Researcher: The target is CcmA, the ATP-binding protein of a heme ABC exporter from unclassified Gammaproteobacteria.

Target sequence: MLTAEKIYCVRNSRLLFSDIHFSIAPGEMLQVGGHNGVGKSSLLRIVAGLLQPESGQVFWNNQLIMQSDFYQHLHYLGHLLGIKSELTILENILFALPDSQCSLDHIKIILKNWSLDNVMYDFCGTLSQGQRQRVALARLQLSTKRVWILDEPFANLDNHGILQLEKLLQNHLNNGGVILLSTHHERALKGVKPMLLEL

Starting minibinder: DDDDDDDEELVRRGLKKAQALAKKMEKDPKGKDGKKLADKLVKVMQEIVKEVDLDEDEMEELLELYKAASKFMEEMKKQQ

Here is the predicted structure of the unmutated complex.
Amino acid sequence: MLTAEKIYCVRNSRLLFSDIHFSIAPGEMLQVGGHNGVGKSSLLRIVAGLLQPESGQVFWNNQLIMQSDFYQHLHYLGHLLGIKSELTILENILFALPDSQCSLDHIKIILKNWSLDNVMYDFCGTLSQGQRQRVALARLQLSTKRVWILDEPFANLDNHGILQLEKLLQNHLNNGGVILLSTHHERALKGVKPMLLEL
Amino acid sequence: DDDDDDDEELVRRGLKKAQALAKKMEKDPKGKDGKKLADKLVKVMQEIVKEVDLDEDEMEELLELYKAASKFMEEMKKQQ
């Protein structure tokens, strides 16, 4: 269970949000909504321990995230995706899975699901924005991490990519996963009823 | 821009210190010094995020350091 209690965020001497509290149990998703610049990415970074809140605490299984096994279970997808331009698509995938239990055949199936199999040996520096998004989501699909914190994961996706991501999110929840995600627009997810937090 | 250069240097030194602590921690996984090193590593990482906004490479590096500290503390619990 991921819990945030009394989170306050001040940036450049301006209060972005105050008194934020939530709990996400296994099989649950929290969707953070609001306008760009309202602090959605800041909230996700606070929960991940990448930004210091003005006050408040974040807990994993009733322990402070820094004193728990939280980071062994965390997959963080930031706004800039964490993709290394000097590596191929395949190398980016394998680097993210250093103790991989996945066969190359399985990786190829996942890459095909994201329409990346034809370009798996291309350097990520040559990819379009949408292709880079899909590489990050292929890495997420191969992840064994229970807790997903996803900043704008629907960005730069066509209709096929959106449907694939919706299926991926639903499957993760069905397996008892925990999801915190932000989105630019209110979006009804098919097969999922997320808790909503409007900033 | 001069303030940005100072902040960038502060983050760089903080990350180098955190990396050095992580390496020392890995060399003494079962010692009392290892637990002390893990606690110090967490504290250094918290100071980094308190002082300056991180870029994406710095955030990724910090997440790996948090993961290493978490794994080490989990192993220490098994020794007790």

All structures and outcomes here are computed, not measured.

The first variant is E60→N/K67→M. Binder E60 forms a salt bridge with target K84, while K67 rests on target Y71, near the like-charged K145. How does its predicted affinity compare with the start?

Modeller: It matches closely, so the start remains the running best. N60 only grazes target G82, and M67 still rests on Y71. Losing a salt bridge may offset relieving a repulsion, or neither may matter much.

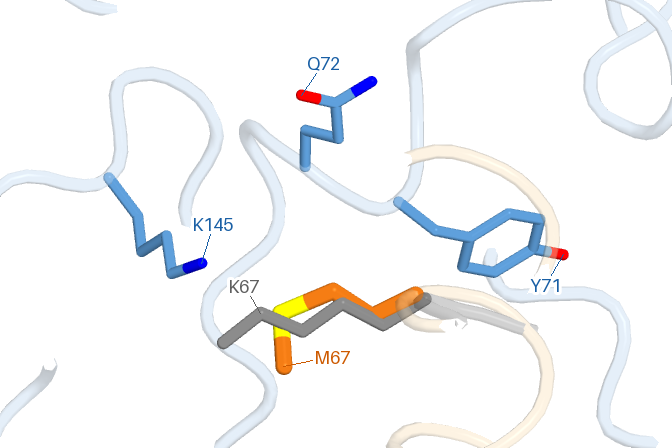
K67→M beside target Y71, Q72 and K145, with the old side chain gray, the new one orange and target residues blue. These views use one predicted model apiece and draw its polar contacts as dashes; some don't hold up in repeat predictions, and the text doesn't count them.

Researcher: In the binder's third helix, L63 contacts target L50, Y71 and Y76. Y66 contacts target G49, M66 and Y71, hydrogen-bonding to the G49 backbone. Is L63→I/Y66→P enhancing, neutral or detrimental?

Modeller: Strongly detrimental in the prediction, with no reliable docking. Proline probably disrupts the helix, though isoleucine may also fit poorly.

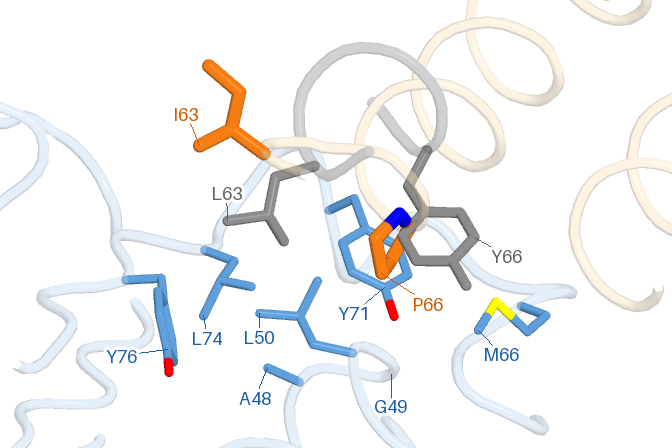
L63→I/Y66→P overlaid on the earlier pose, near target L50, M66, Y71 and Y76.

Researcher: E60→H/Y66→M changes the salt-bridging glutamate and that same tyrosine. What happens to complex formation?

Modeller: It is predicted to be favoured, and this becomes the running best. H60 lies against target L81 and G82, and binder M66 against target L50, M66 and Y71. Binder V49 gains contact with target L51 and a backbone hydrogen bond to Q52. Flexible methionine may let the helices settle better, but histidine could contribute too.

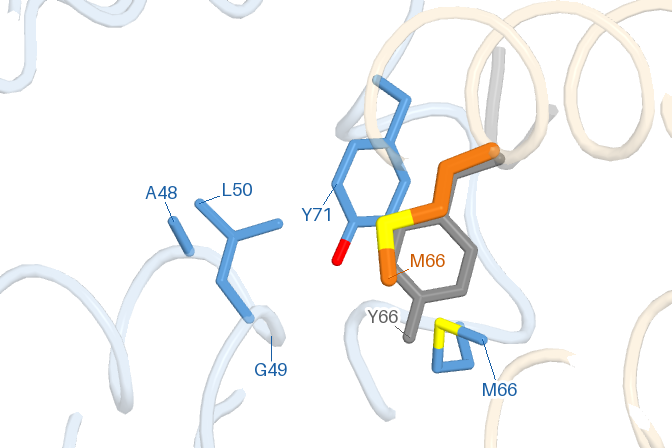
Y66→M among target G49, L50, M66 and Y71.

Researcher: V49, in the second helix, lies on target L50 and L51, and binder K71 brushes target Q72. How does V49→Y/K71→Y compare?

Modeller: It is predicted to fall far short, with no dependable placement. Tyrosine may be too bulky where the two backbones meet, although K71→Y could share the blame.

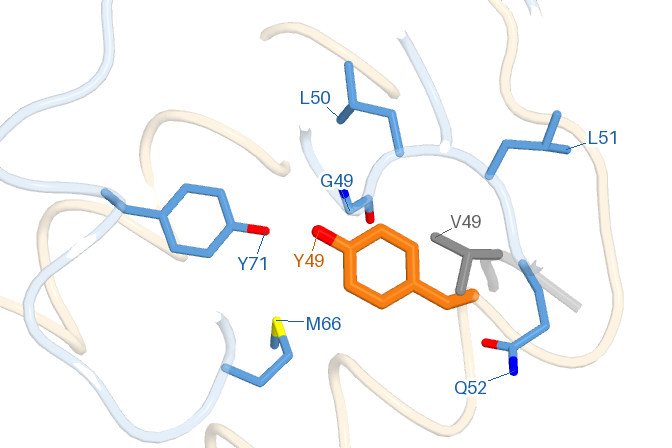
V49→Y beside target L50, L51 and Q52.

Researcher: V42 grazes target M66, and binder M66 sits among target L50, M66 and Y71. How would you classify V42→R/M66→I?

Modeller: Strongly detrimental: the prediction finds no convincing complex. Either the new charge or isoleucine's branching close to the backbone could disturb this greasy patch.

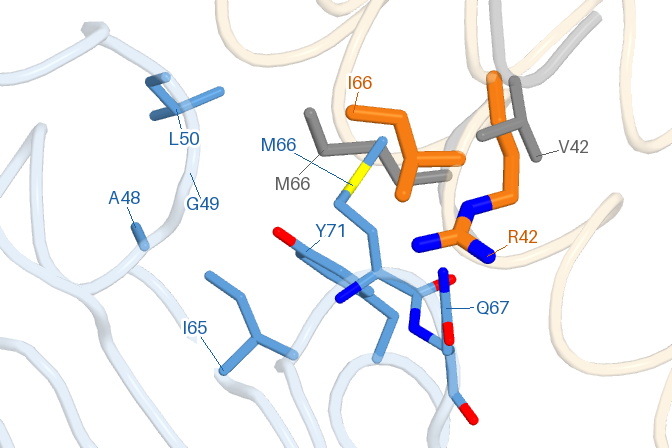
V42→R/M66→I overlaid on the earlier pose, near target L50, M66 and Y71.

Researcher: Neither K17, in the first helix, nor the loop residue V52 touches the target consistently. What do you predict for K17→R/V52→P?

Modeller: Complex formation is predicted to be favoured, giving a new running best. R17 makes no steady contact, but P52 meets target R11. Proline is the likelier contributor, perhaps by stiffening the loop.

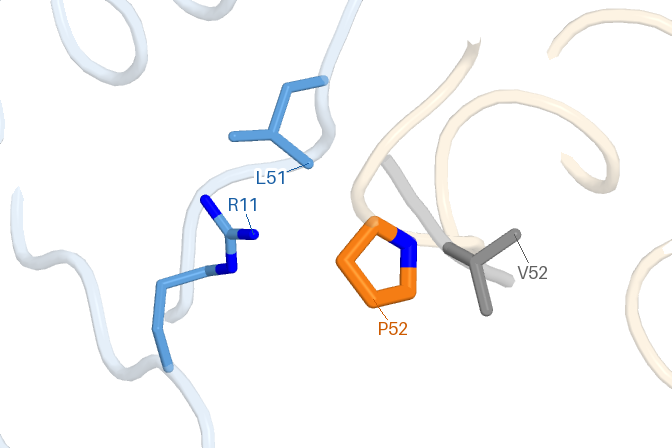
V52→P beside target R11 and L51.

Researcher: E56 hydrogen-bonds to the backbone of target L81, and L62 rests on target L50. How does E56→F/L62→M compare?

Modeller: Its predicted affinity falls short. F56 touches target L80, L81 and G82 but cannot form that hydrogen bond, and M62 hardly reaches L50. Either loss could be responsible.

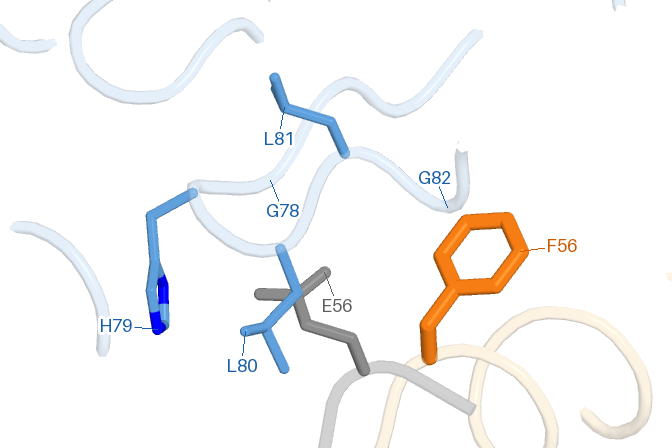
E56→F against target L80, L81 and G82.

Researcher: V49 adjoins target L50, L51 and Q52. K67 lies on target Y71, its backbone hydrogen-bonded to Q72. Which class does V49→S/K67→Q fall into?

Modeller: Detrimental, by prediction. Both new residues keep those contacts, yet binder M59 loses target L50. Serine may cover the leucines less well than valine, though the contacts don't settle the cause.

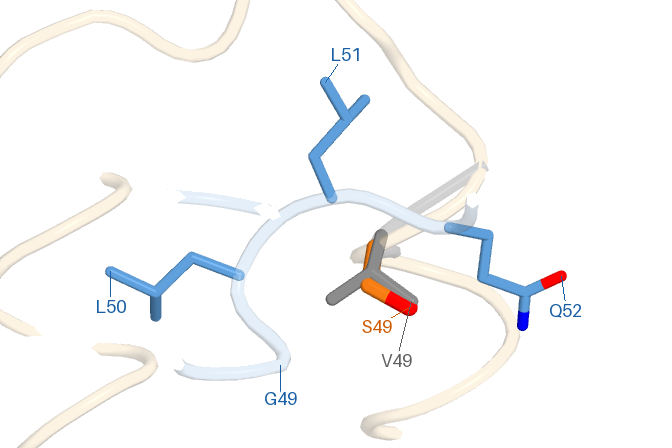
V49→S beside target L50, L51 and Q52.

Researcher: Further along the third helix, A69 has no steady partner and E74 lies against target D69. What does A69→K/E74→L do to complex formation?

Modeller: It is predicted to favour it, and both replacements join the running best. K69 hydrogen-bonds to the backbone of target M66, and L74 contacts target D69 and Q72. Binder E56 gains a bond to the target H79 backbone and binder M59 reaches target Y76, while binder S70 loses its bond to target S68. Removing an acid beside an acid plausibly helps, as may the lysine's bond.

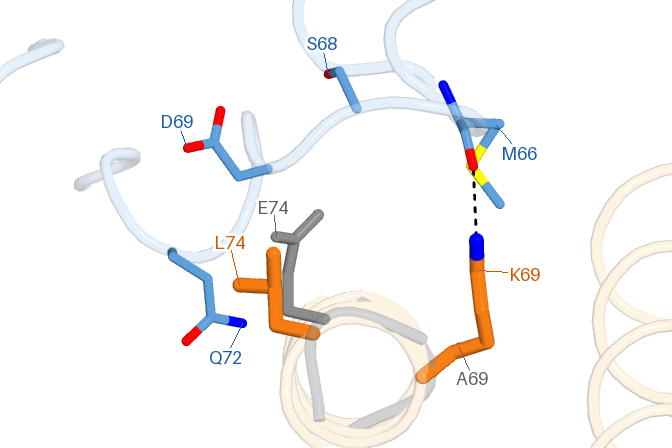
A69→K/E74→L near target M66, S68, D69 and Q72.

Researcher: E9 has no steady target contact, and V42 touches target M66. How does E9→R/V42→R compare?

Modeller: The predicted affinity matches closely, and the running best stays. Neither arginine engages the target consistently. V42's contact therefore seems dispensable, which points to M66→I in the earlier pairing, although the background has since changed.

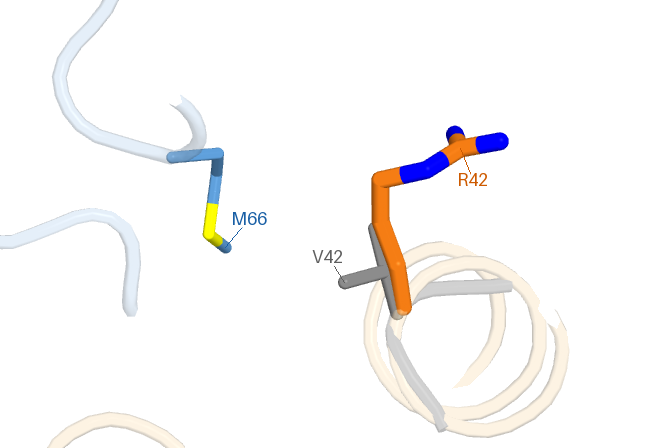
V42→R near target M66.

Researcher: The backbone of loop residue L54 hydrogen-bonds to target R45, and L62 covers target L50. What is the effect of L54→G/L62→K?

Modeller: It is predicted to be strongly detrimental, with no trustworthy docking. Lysine brings charge against a leucine, and glycine may loosen the loop. Either could be enough.

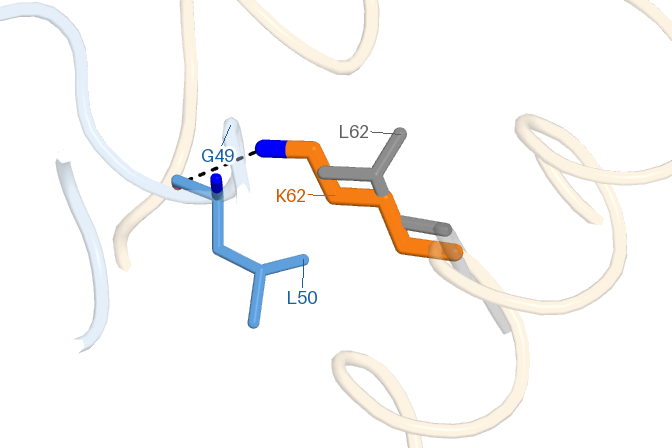
L62→K beside target G49 and L50.

Researcher: V49 sits on target L50 and L51, and L63 on target L50, Y71, Y76 and L81. What do you expect from V49→L/L63→S?

Modeller: Complex formation is predicted to be heavily disfavoured, and no clear arrangement emerges. Serine probably leaves a hollow in the hydrophobic centre, and leucine might crowd position 49.

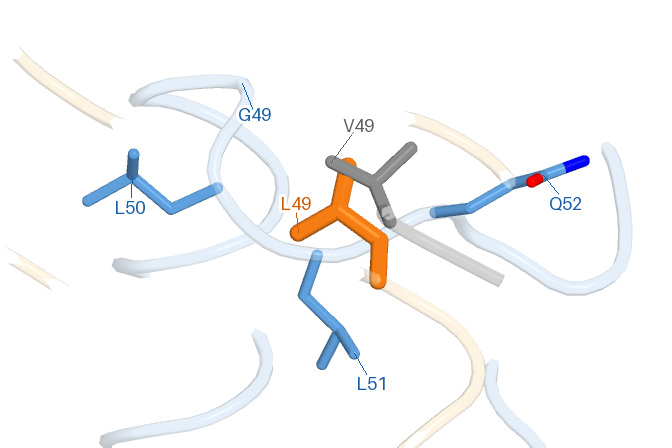
V49→L beside target L50, L51 and Q52.

Researcher: Binder M66 now touches target M66 and Y71, and K67 touches target Y71 and Q72. How does M66→Q/K67→Q compare?

Modeller: It falls short in predicted affinity. The glutamines keep those partners, but binder L54 loses its bond to target R45, and binder E56 lets go of target L81. A polar amide may suit this patch less than methionine and shift the helix. However, K67→Q appears in both this and an earlier weaker variant, so it could contribute.

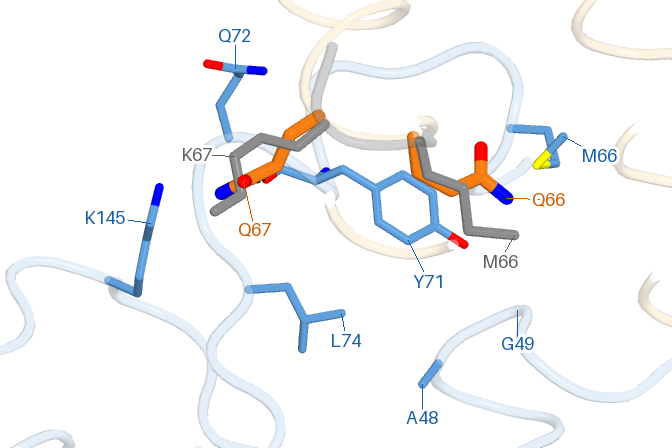
M66→Q/K67→Q near target M66, Y71 and Q72.

Researcher: K50 leans on target Q52, and E56 hydrogen-bonds to the backbone of target H79, L80 and L81. How would you classify K50→D/E56→L?

Modeller: Strongly detrimental, with no credible complex predicted. Leucine cannot accept those hydrogen bonds, which is the likeliest reason, though the charge reversal at 50 may add to it.

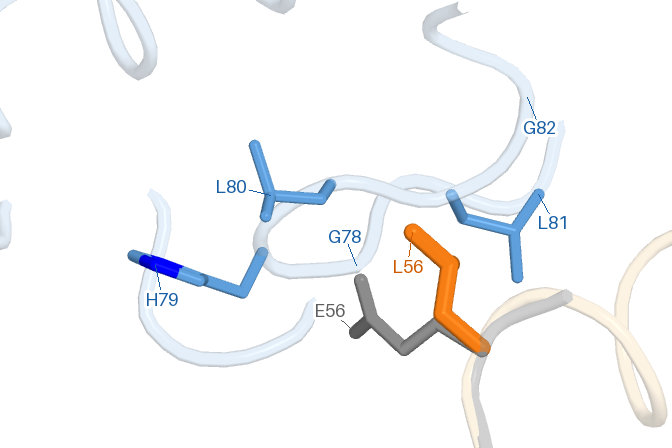
E56→L overlaid on the earlier pose, beside target H79, L80 and L81.

Researcher: H60 lies against target L81 and G82, and binder M66 against target M66 and Y71. What is the outcome of H60→D/M66→V?

Modeller: Complex formation is predicted to be strongly disfavoured, and the binder's position becomes uncertain. Like isoleucine, valine branches near the backbone and lacks methionine's reach. Aspartate may also be a poor neighbour for L81.

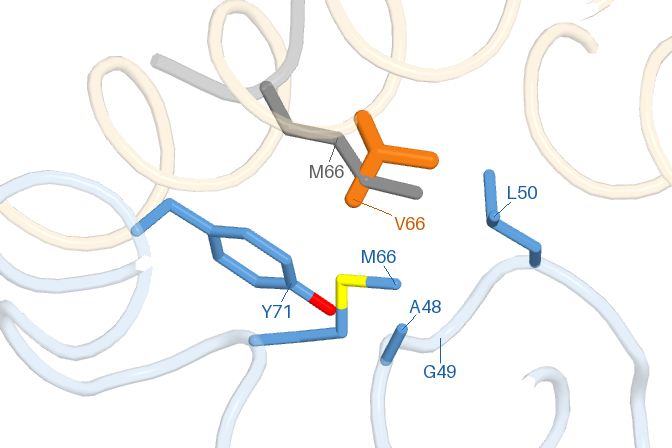
M66→V among target L50, M66 and Y71.

Researcher: H60→Y/K69→I changes that histidine and the lysine bonded to the target M66 backbone. How does it compare?

Modeller: It is predicted to fall short. Y60 keeps the histidine's partners, but I69 has no steady contact. Binder V42 and M66 both lose target M66, and binder L63 loses target L81. The lysine may have anchored that edge, or the larger ring may displace the helix.

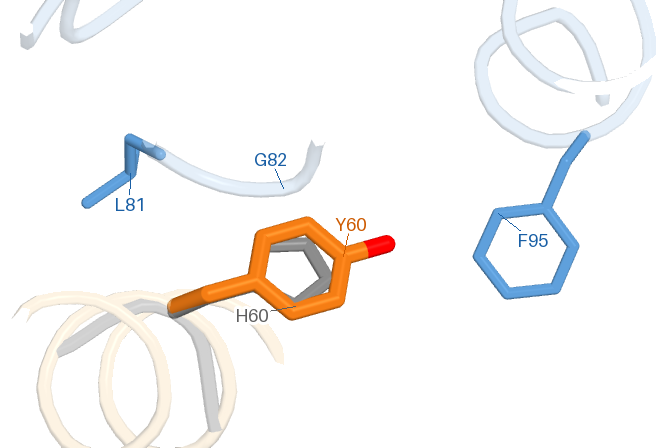
H60→Y near target L81, G82 and F95.

Researcher: E56 grips the target backbone from H79 to L81, and S70 hydrogen-bonds to target Q72. Is E56→D/S70→M enhancing, neutral or detrimental?

Modeller: It is predicted to be detrimental. D56 bonds only to target L80, suggesting it is too short to span the loop. M70 touches target D69, Y71 and Q72 without serine's hydrogen bond, which may also cost something. Binder M59 loses target Y76, and binder L74 loses target D69.

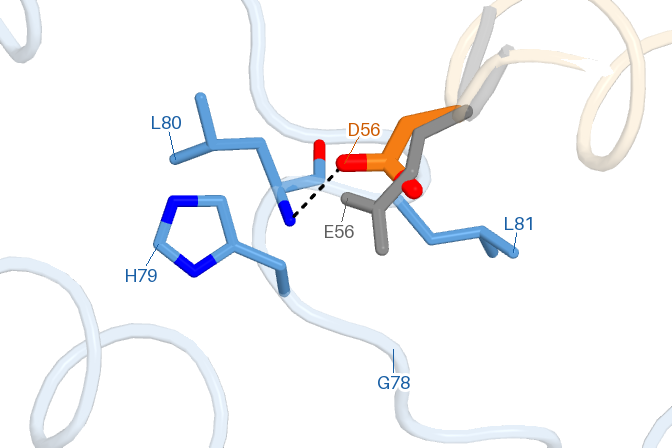
E56→D beside target H79, L80 and L81.

Researcher: Which design is best overall?

Modeller: The one carrying K17→R/V52→P/E60→H/Y66→M/A69→K/E74→L. It is predicted to bind far better than the start, with a confidently modelled interface.

Final sequence: DDDDDDDEELVRRGLKRAQALAKKMEKDPKGKDGKKLADKLVKVMQEIVKEPDLDEDEMHELLELMKAKSKFMLEMKKQQ

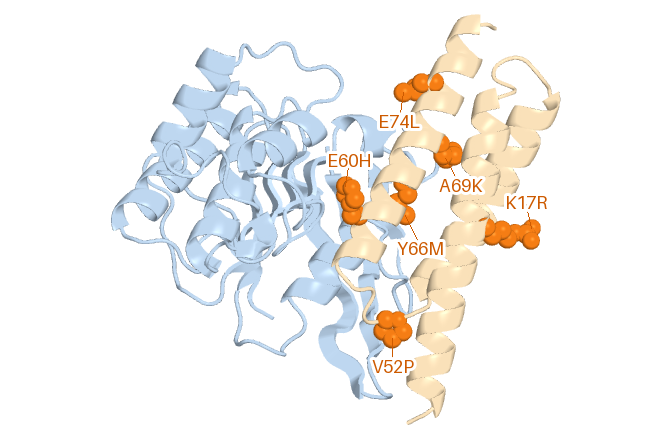
The final complex, with the target pale blue, the binder pale orange and side chains that differ from the start as orange spheres.

Researcher: What does this target want from a binder?

Modeller: Replacements came in pairs, so individual preferences are inferences. The predictions favour a hydrophobic helix face, with binder M59, L62, L63 and M66 covering the patch formed by target L50, M66, Y71, Y76 and L81. Position 66 seems to suit a long, flexible, nonpolar side chain, and position 49 a compact valine that lets its backbone pair with target Q52.

Around that centre, they favour glutamate at 56 to reach the target's H79 to L81 backbone, with histidine nearby at 60. The binder's loop meets target R11 through P52 and a salt bridge from D53, and target R45 through the L54 backbone. At the far end, binder K69 and S70 supply hydrogen bonds, and an uncharged residue at 74 suits target D69.

They argue against proline, valine or isoleucine at 66, charged or small polar residues at 62 and 63, larger side chains at 49, and shorter or nonpolar ones at 56.